# Designing a nanobody against GroES

The target is the co-chaperonin GroES from Mycobacterium tuberculosis.

Target sequence: AKVNIKPLEDKILVQANEAETTTASGLVIPDTAKEKPQEGTVVAVGPGRWDEDGEKRIPLDVAEGDTVIYSKYGGTEIKYNGEEYLILSARDVLAVVSK

Starting nanobody, numbered sequentially along the chain: QVQLAESGGGLVQPGGSLRLSCSASGGISEIVIMGWYRQAPGKQRELVASIFVRDGDNTNYADSVKGRFTISRDNVEKRVYLEMNNLKPEDTAVYYCNAKTPLSDYWGQGTQVTVSS

Backbone model:
């Protein structure tokens, strides 16, 4: 089922990929990192924060369907319809995985 | 839905002063920014002044009004004011209140300000 959650501002909704040591993209997440980054799929994106002048949105660098590497310590975990998701600020995204 | 109610427009002589008020009600999202835009006949709508009402009190002004206009807010109520001093004929326009939330922005119906001798 589709997720009807609209992240606010610069937040994104991410669903973690299952393998914590080897991602679906083949990227290996080091076990020895103090910060333990995770790989996930972006399910929804917010519209961006308003700029300093309050006139325009600051666009996010990520889109629905992107595979991202993120810091799990910065997010808020939620359950929705029996599935786990993470709400992150865009600044907690470390990389977007290219195909 | 956020609803905006404006007041304070009118006719004034050059060099005069007016105070605009805008109150916000309704809506489920917290308002982040409130401000004033204006549109003169044949011109595009332009920012006059804005104030961040959620985080700090950062203010922004159009260059054409700096030193003459002051935006302020009522910290207890969702209300902003625009003090307009030393008004000039080029300030003649419809002034619109604007409120921005994390997801959307909202506009008032506008109030006419006319500066003429």

All structures and binding changes here are computed predictions, unconfirmed by measurement.

## 1. Binder positions 33, 50 and 52

The starting design is our reference. Its I33 (CDR1) rests on target W50 and G54, while in CDR2, S50 grazes target D53 and F52 lies against target E52. I to L at position 33, S to I at 50 and F to Y at 52: keep or toss?

Prediction: Toss; modelled binding worsens sharply. The mutant has no reliable placement on the target. Even conservative swaps may disturb a close fit, but no single mutation can be blamed.

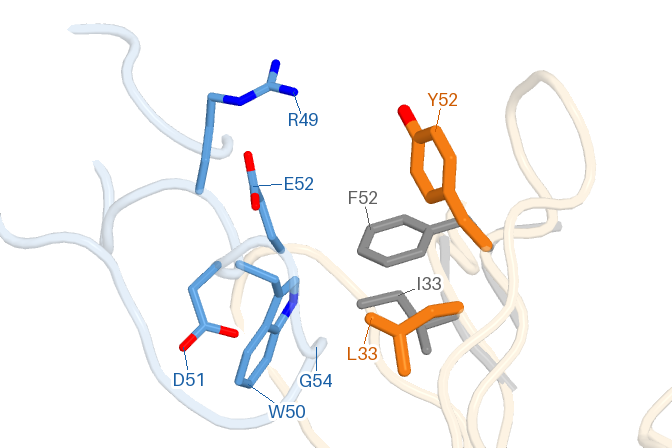
F to Y at 52 and I to L at 33, overlaid on the reference pose near target W50, E52 and G54, with old side chains gray, new ones orange and target residues blue. Each close-up shows one of several predicted models, with close polar atoms joined by dashes; the text goes by what most predictions agree on, which may be fewer bonds.

## 2. Binder positions 52 and 103

Binder F52 meets target E52. In CDR3, L103 contacts target K6, L8 and P47, and its backbone hydrogen-bonds to target R57. Tell me whether F to H at position 52 with L to I at 103 affects binding.

Prediction: It seems to: predicted binding weakens, and the pose is uncertain. Histidine is more polar than phenylalanine, and isoleucine branches nearer the backbone than leucine; either could spoil the packing.

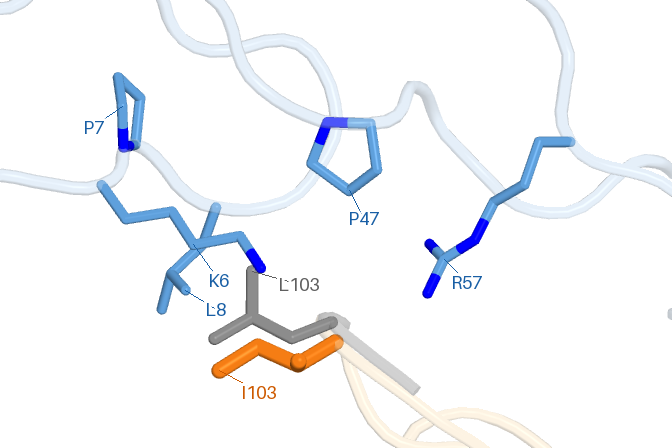
L to I at 103, with target K6, L8, P47 and R57.

## 3. Binder positions 33, 58 and 100

Binder I33 and K100 (CDR3) both contact target W50 and G54, and K100 hydrogen-bonds to the G54 backbone. N58 (CDR2) skims target E52. Does I to V at position 33, with N to H at 58 and K to V at 100, weaken or strengthen the association?

Prediction: Weakens it greatly in the model, leaving no dependable pose. Two shorter side chains may leave target W50 poorly covered.

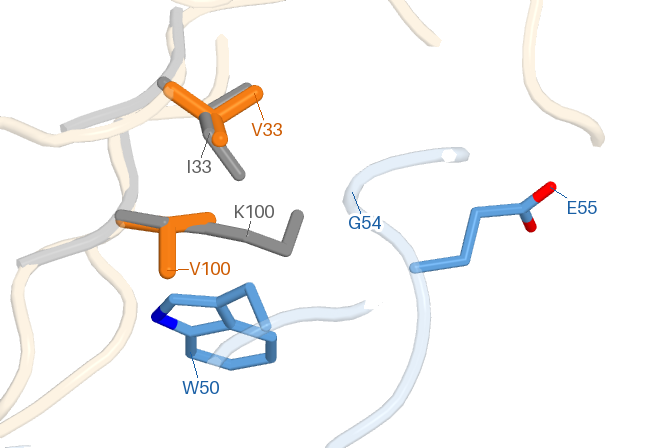
K to V at 100 and I to V at 33, overlaid on the reference pose by target W50, G54 and E55.

## 4. Binder positions 54, 58 and 105

Binder R54 (CDR2) forms a salt bridge with target E9 but sits near the like-charged target R49. N58 grazes target E52, and D105 (CDR3) leans on target W50. Do R to S at position 54, N to W at 58 and D to T at 105 do anything to binding?

Prediction: Yes, they weaken computed binding severely. Two charges disappear and a bulky ring arrives, but without a trustworthy pose the cause stays open.

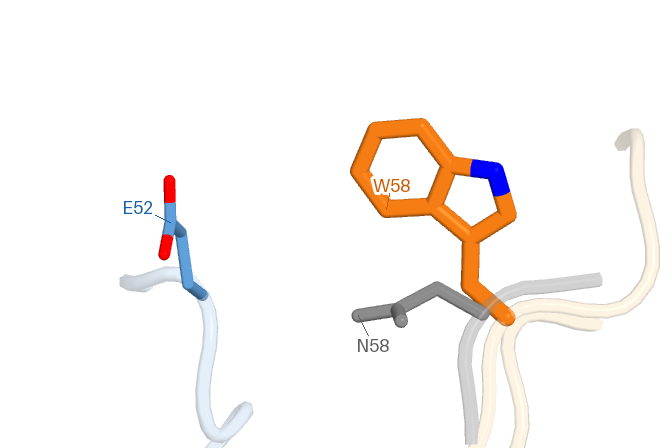
N to W at 58, overlaid on the reference pose beside target E52.

## 5. Binder positions 33, 58 and 102

Binder I33 touches target W50 and G54, and N58 brushes target E52. P102 (CDR3) lies on target L8 and E9, with a backbone hydrogen bond to R57. Would I to M at position 33, N to E at 58 and P to Y at 102 be a gain or a loss?

Prediction: A large predicted loss, with no settled pose. A glutamate beside target E52 could be repelled, though the three effects cannot be separated.

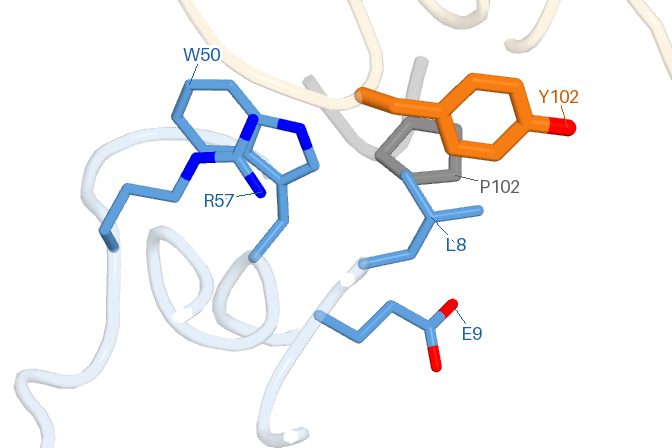
P to Y at 102, with target L8, E9 and R57.

## 6. Binder positions 52 and 54

Binder F52 rests on target E52, and R54 pairs with target E9. F to G at position 52 and R to K at 54: keep or toss?

Prediction: Toss; expected binding falls steeply and the placement is unreliable. Lysine keeps the charge, whereas glycine removes a whole ring and loosens the backbone, making it the likelier suspect.

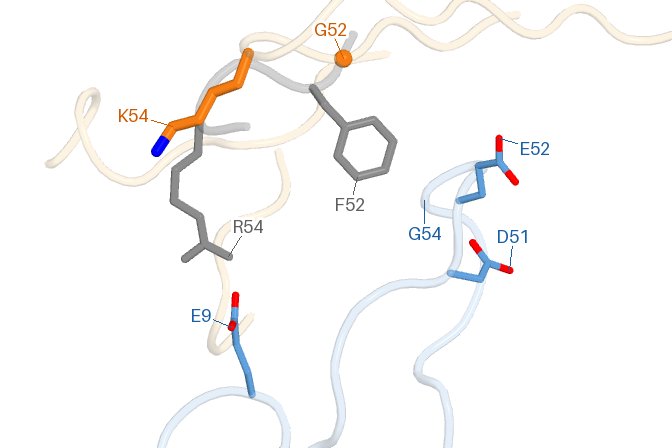
F to G at 52 and R to K at 54, with target E9, D51 and E52.

## 7. Binder positions 33, 102 and 103

Binder I33 contacts target W50 and G54, while P102 and L103 together cover target K6, L8, E9 and P47. Tell me whether I to L at position 33, P to L at 102 and L to G at 103 affect binding.

Prediction: They seem to: modelled binding is far weaker, and no convincing pose emerges. Glycine offers no side chain to the nonpolar target L8 and P47, which may contribute.

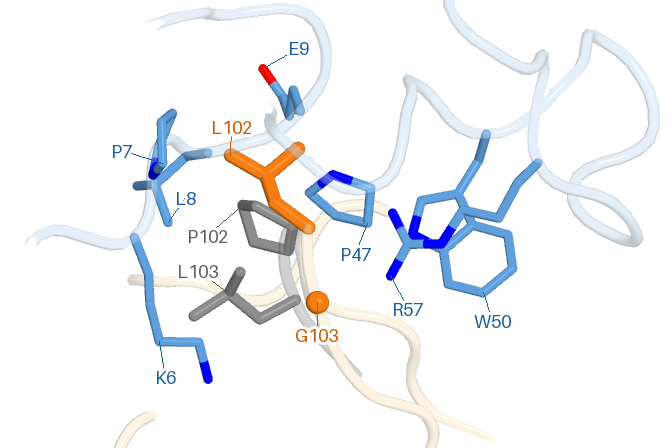
P to L at 102 and L to G at 103, overlaid on the reference pose near target L8, E9 and P47.

## 8. Binder positions 50 and 52

Binder S50 just reaches target D53, and F52 meets target E52. Does S to Y at position 50 with F to W at 52 weaken or strengthen the association?

Prediction: Weakens it markedly in the calculation, with the pose unresolved. Two enlarged side chains may crowd this acidic target loop.

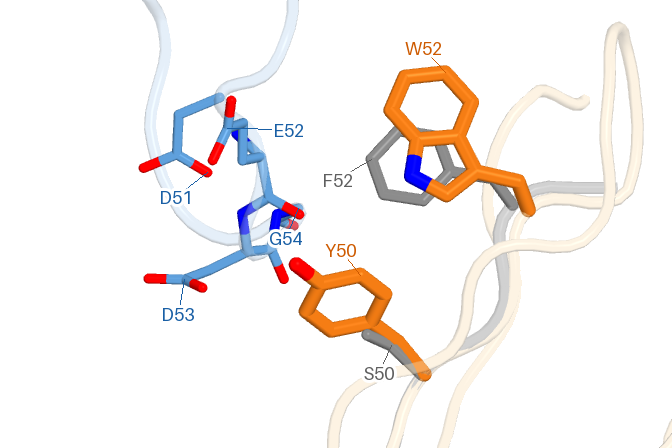
F to W at 52 and S to Y at 50, overlaid on the reference pose along target D51 to G54.

## 9. Binder positions 54 and 101

Binder R54 bridges to target E9, and the backbone of T101 (CDR3) hydrogen-bonds to target W50. Do R to K at position 54 and T to R at 101 do anything to binding?

Prediction: Yes, predicted binding drops heavily, without a credible pose. A backbone bond needs no particular side chain, so the reference's contacts offer no clear explanation.

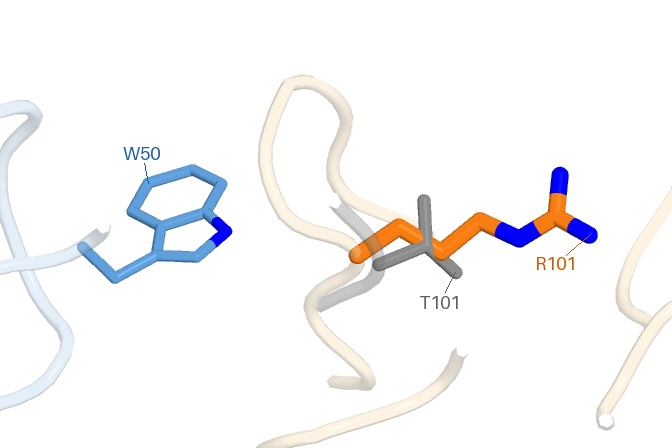
T to R at 101, overlaid on the reference pose by target W50.

## 10. Binder positions 101 and 102

Binder T101 bonds through its backbone to target W50. P102 does so to target R57 and also touches L8 and E9. Would T to M at position 101 with P to Y at 102 be a gain or a loss?

Prediction: A computed gain, and this mutant becomes the reference. Both positions keep their partners. Binder framework residue Y37 now reaches target E55, and F52 spreads onto target D53 and G54. The binder gives up the R54 salt bridge and the hydrogen bonds from K100 to target G54 and L103 to target R57.

Broader packing may outweigh those polar losses, though neither mutation earns the credit alone. Y102 also appeared in mutant 5, so its companions evidently matter.

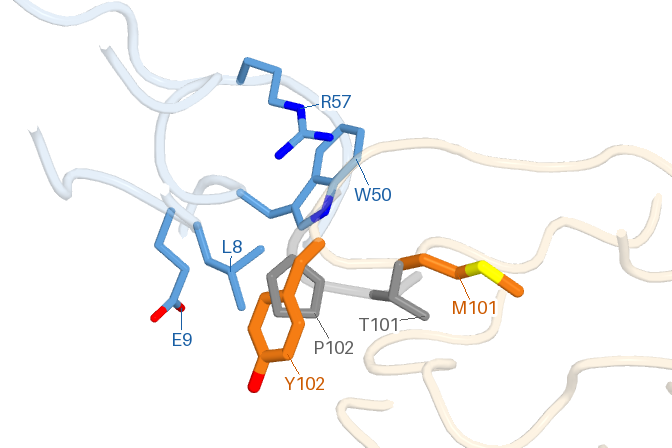
P to Y at 102 and T to M at 101, with target L8, E9, W50 and R57.

## 11. Binder positions 32, 103 and 104

Binder V32 (CDR1) grazes target W50, S104 (CDR3) skims target W50 and R57, and L103 contacts target K6, L8 and P47. V to L at position 32, L to F at 103 and S to D at 104: keep or toss?

Prediction: Keep; modelled binding improves, and all three carry into the new reference. F103 adds target P7 and restores the backbone bond to R57, while L32 and D104 remain marginal. The broad ring plausibly fills this largely nonpolar patch better, although the mutations are not tested separately.

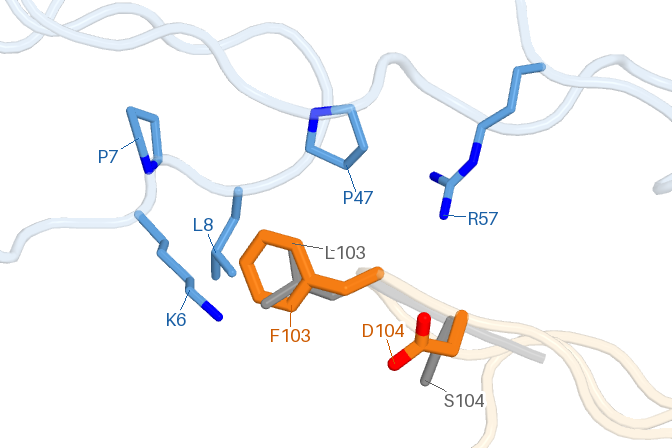
L to F at 103 and S to D at 104, with target K6, P7, L8, P47 and R57.

## 12. Binder positions 32, 50 and 52

Binder L32 brushes target W50, S50 now hydrogen-bonds to the target D53 backbone, and F52 spans target E52 to G54. Tell me whether L to V at position 32, S to Y at 50 and F to L at 52 affect binding.

Prediction: They seem to: expected binding is much weaker, with no firm placement. Tyrosine may not fit where the small serine bonds, and leucine lacks phenylalanine's flat face.

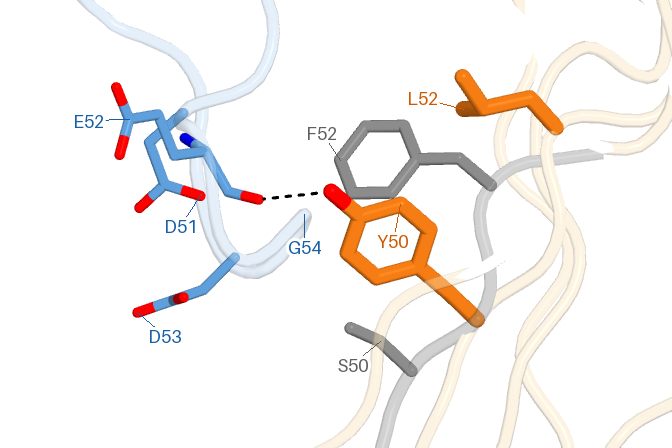
S to Y at 50 and F to L at 52, with target D51 to G54.

## 13. Binder positions 33 and 101

Binder I33 sits against target W50 and G54, and the M101 backbone bonds to target W50. Does I to Y at position 33 with M to Q at 101 weaken or strengthen the association?

Prediction: Weakens it drastically in the model, and the pose is doubtful. Every mutant replacing I33 has lost ground, hinting at a shape-specific fit, but each carries other mutations too.

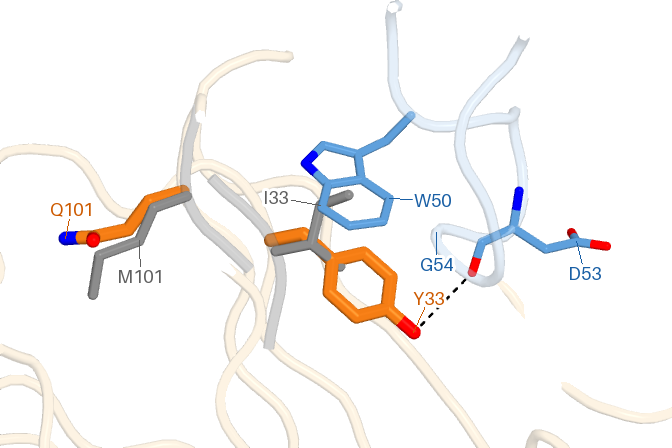
I to Y at 33 and M to Q at 101, with target W50, D53 and G54.

## 14. Binder positions 32, 102 and 103

Binder L32 grazes target W50, Y102 covers target L8 and E9, and F103 covers target K6, P7, L8 and P47. Do L to V at position 32, Y to P at 102 and F to L at 103, all reversions, do anything to binding?

Prediction: Yes, they weaken predicted binding substantially. V32 skims target E9, P102 keeps the same partners, and L103 loses target P7. The binder's R54 salt bridge returns without rescuing the mutant, suggesting that aromatic packing matters more.

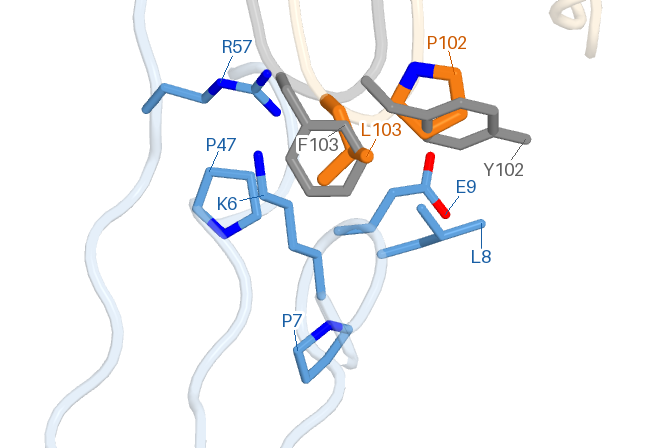
F to L at 103 and Y to P at 102, with target P7, L8, E9 and P47.

## 15. Binder positions 103 and 104

Binder F103 lies across target K6, P7, L8 and P47, while D104 lightly touches target W50 and R57. Would F to L at position 103 with D to R at 104 be a gain or a loss?

Prediction: A modelled loss. L103 again misses target P7, and R104 stays peripheral. Reduced packing or a positive charge near target R57 could be responsible.

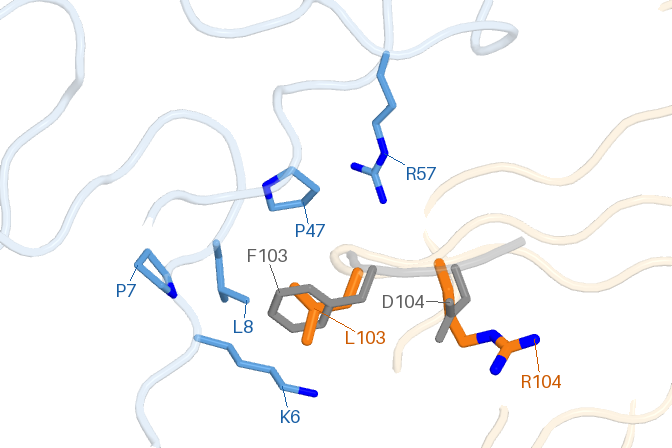
F to L at 103 and D to R at 104, with target P7, L8, P47 and R57.

## 16. Binder positions 101, 102 and 103

Binder M101 bonds to target W50, while Y102 and F103 cover target K6 to E9 and P47. M to G at position 101, Y to P at 102 and F to L at 103: keep or toss?

Prediction: Toss; computed binding plunges. Mutant 14 also lacks both rings yet holds a pose, while this one has no reliable pose. Glycine may make CDR3 too flexible, though the two mutants also differ at 32.

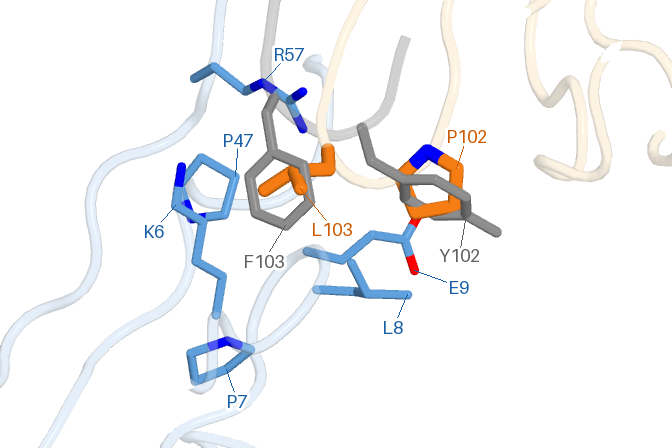
F to L at 103 and Y to P at 102, with target K6 to E9, P47 and R57.

## 17. Binder positions 52 and 102

Binder F52 spans target E52 to G54, and Y102 rests on target L8 and E9. Tell me whether F to Q at position 52 with Y to N at 102 affects binding.

Prediction: It seems to: predicted binding weakens greatly. Q52 only grazes target D51 and E52, N102 loses target E9, and F103 loses its bond to target R57. Binder R54 regains its salt bridge, along with its unfavorable closeness to target R49, and K100 bonds to target G54 again. These polar contacts apparently cannot replace the rings.

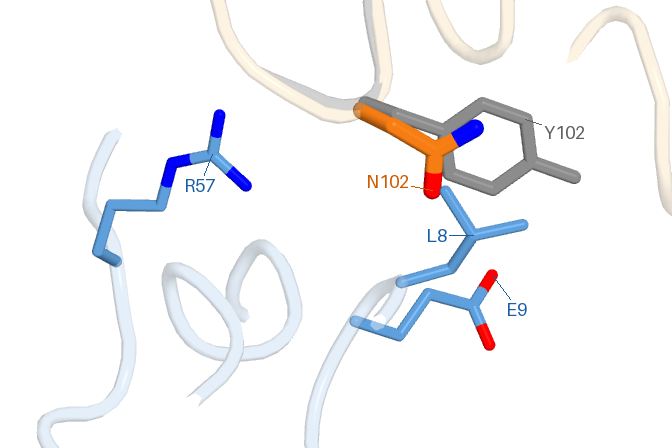
Y to N at 102, with target L8, E9 and R57.

## 18. Binder positions 52 and 105

Binder F52 covers target E52 to G54, and D105 touches target W50. Does F to K at position 52 with D to Y at 105 weaken or strengthen the association?

Prediction: Weakens it, by the calculation. K52 hydrogen-bonds to the target E52 backbone but forms no salt bridge, and Y105 still meets target W50. Binder K100 and M101 gain bonds to target G54 and R57, but framework Y37 and N60 lose their hold on target E52, D53 and E55. This acidic loop seems to favor packing over an opposite charge.

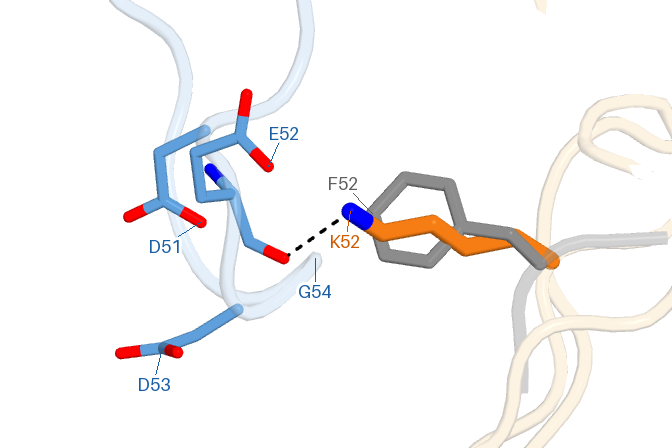
F to K at 52, with target D51 to G54.

## 19. Binder positions 32, 54 and 105

Binder L32 skims target W50, R54 has no steady partner, and D105 leans on target W50. Do L to S at position 32, R to I at 54 and D to R at 105 do anything to binding?

Prediction: Yes, expected binding is far weaker, with no dependable pose. The sparse contacts do not explain this; the charge reversal or altered loop shapes might.

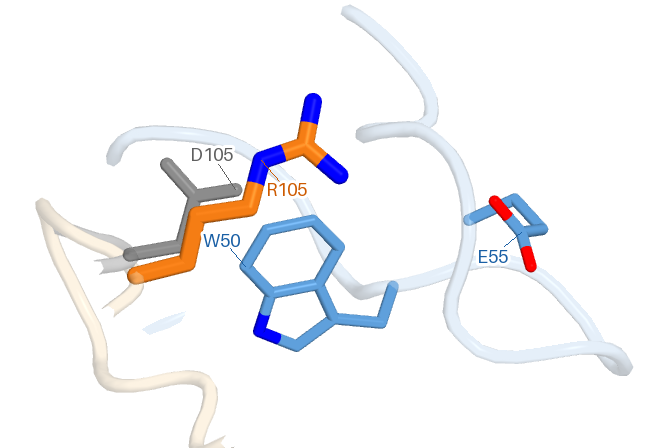
D to R at 105, with target W50 and E55.

## The resulting design

The best design is mutant 11, carrying V to L at position 32, T to M at 101, P to Y at 102, L to F at 103 and S to D at 104. It is predicted to bind far better than the start, with moderate confidence in its interface.

Final sequence: QVQLAESGGGLVQPGGSLRLSCSASGGISEILIMGWYRQAPGKQRELVASIFVRDGDNTNYADSVKGRFTISRDNVEKRVYLEMNNLKPEDTAVYYCNAKMYFDDYWGQGTQVTVSS

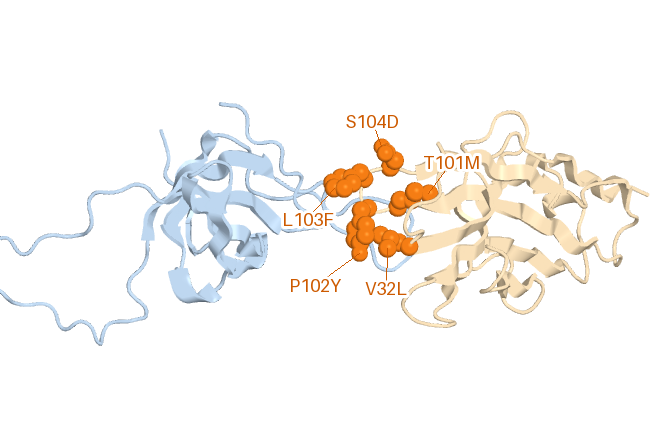
The whole final complex, target pale blue and binder pale orange, with side chains that differ from the start as orange spheres.

## What this target wants

The predictions favor aromatic side chains at binder positions 102 and 103, covering target K6 to E9 and P47 while their backbones bond to R57. Around target W50, they favor keeping binder I33, K100 and D105, with M101 supplying a backbone bond. Along target E52 to E55, they favor the binder's flat F52, a small hydrogen-bonding S50, and framework Y37, L47 and N60.

They disfavor glycine at these contacts, bulk at binder position 50, polar replacements for F52, arginine at 101, 104 or 105, and giving up packing to recover the salt bridge with target E9. Every mutant combines mutations, so each single-position preference remains an inference.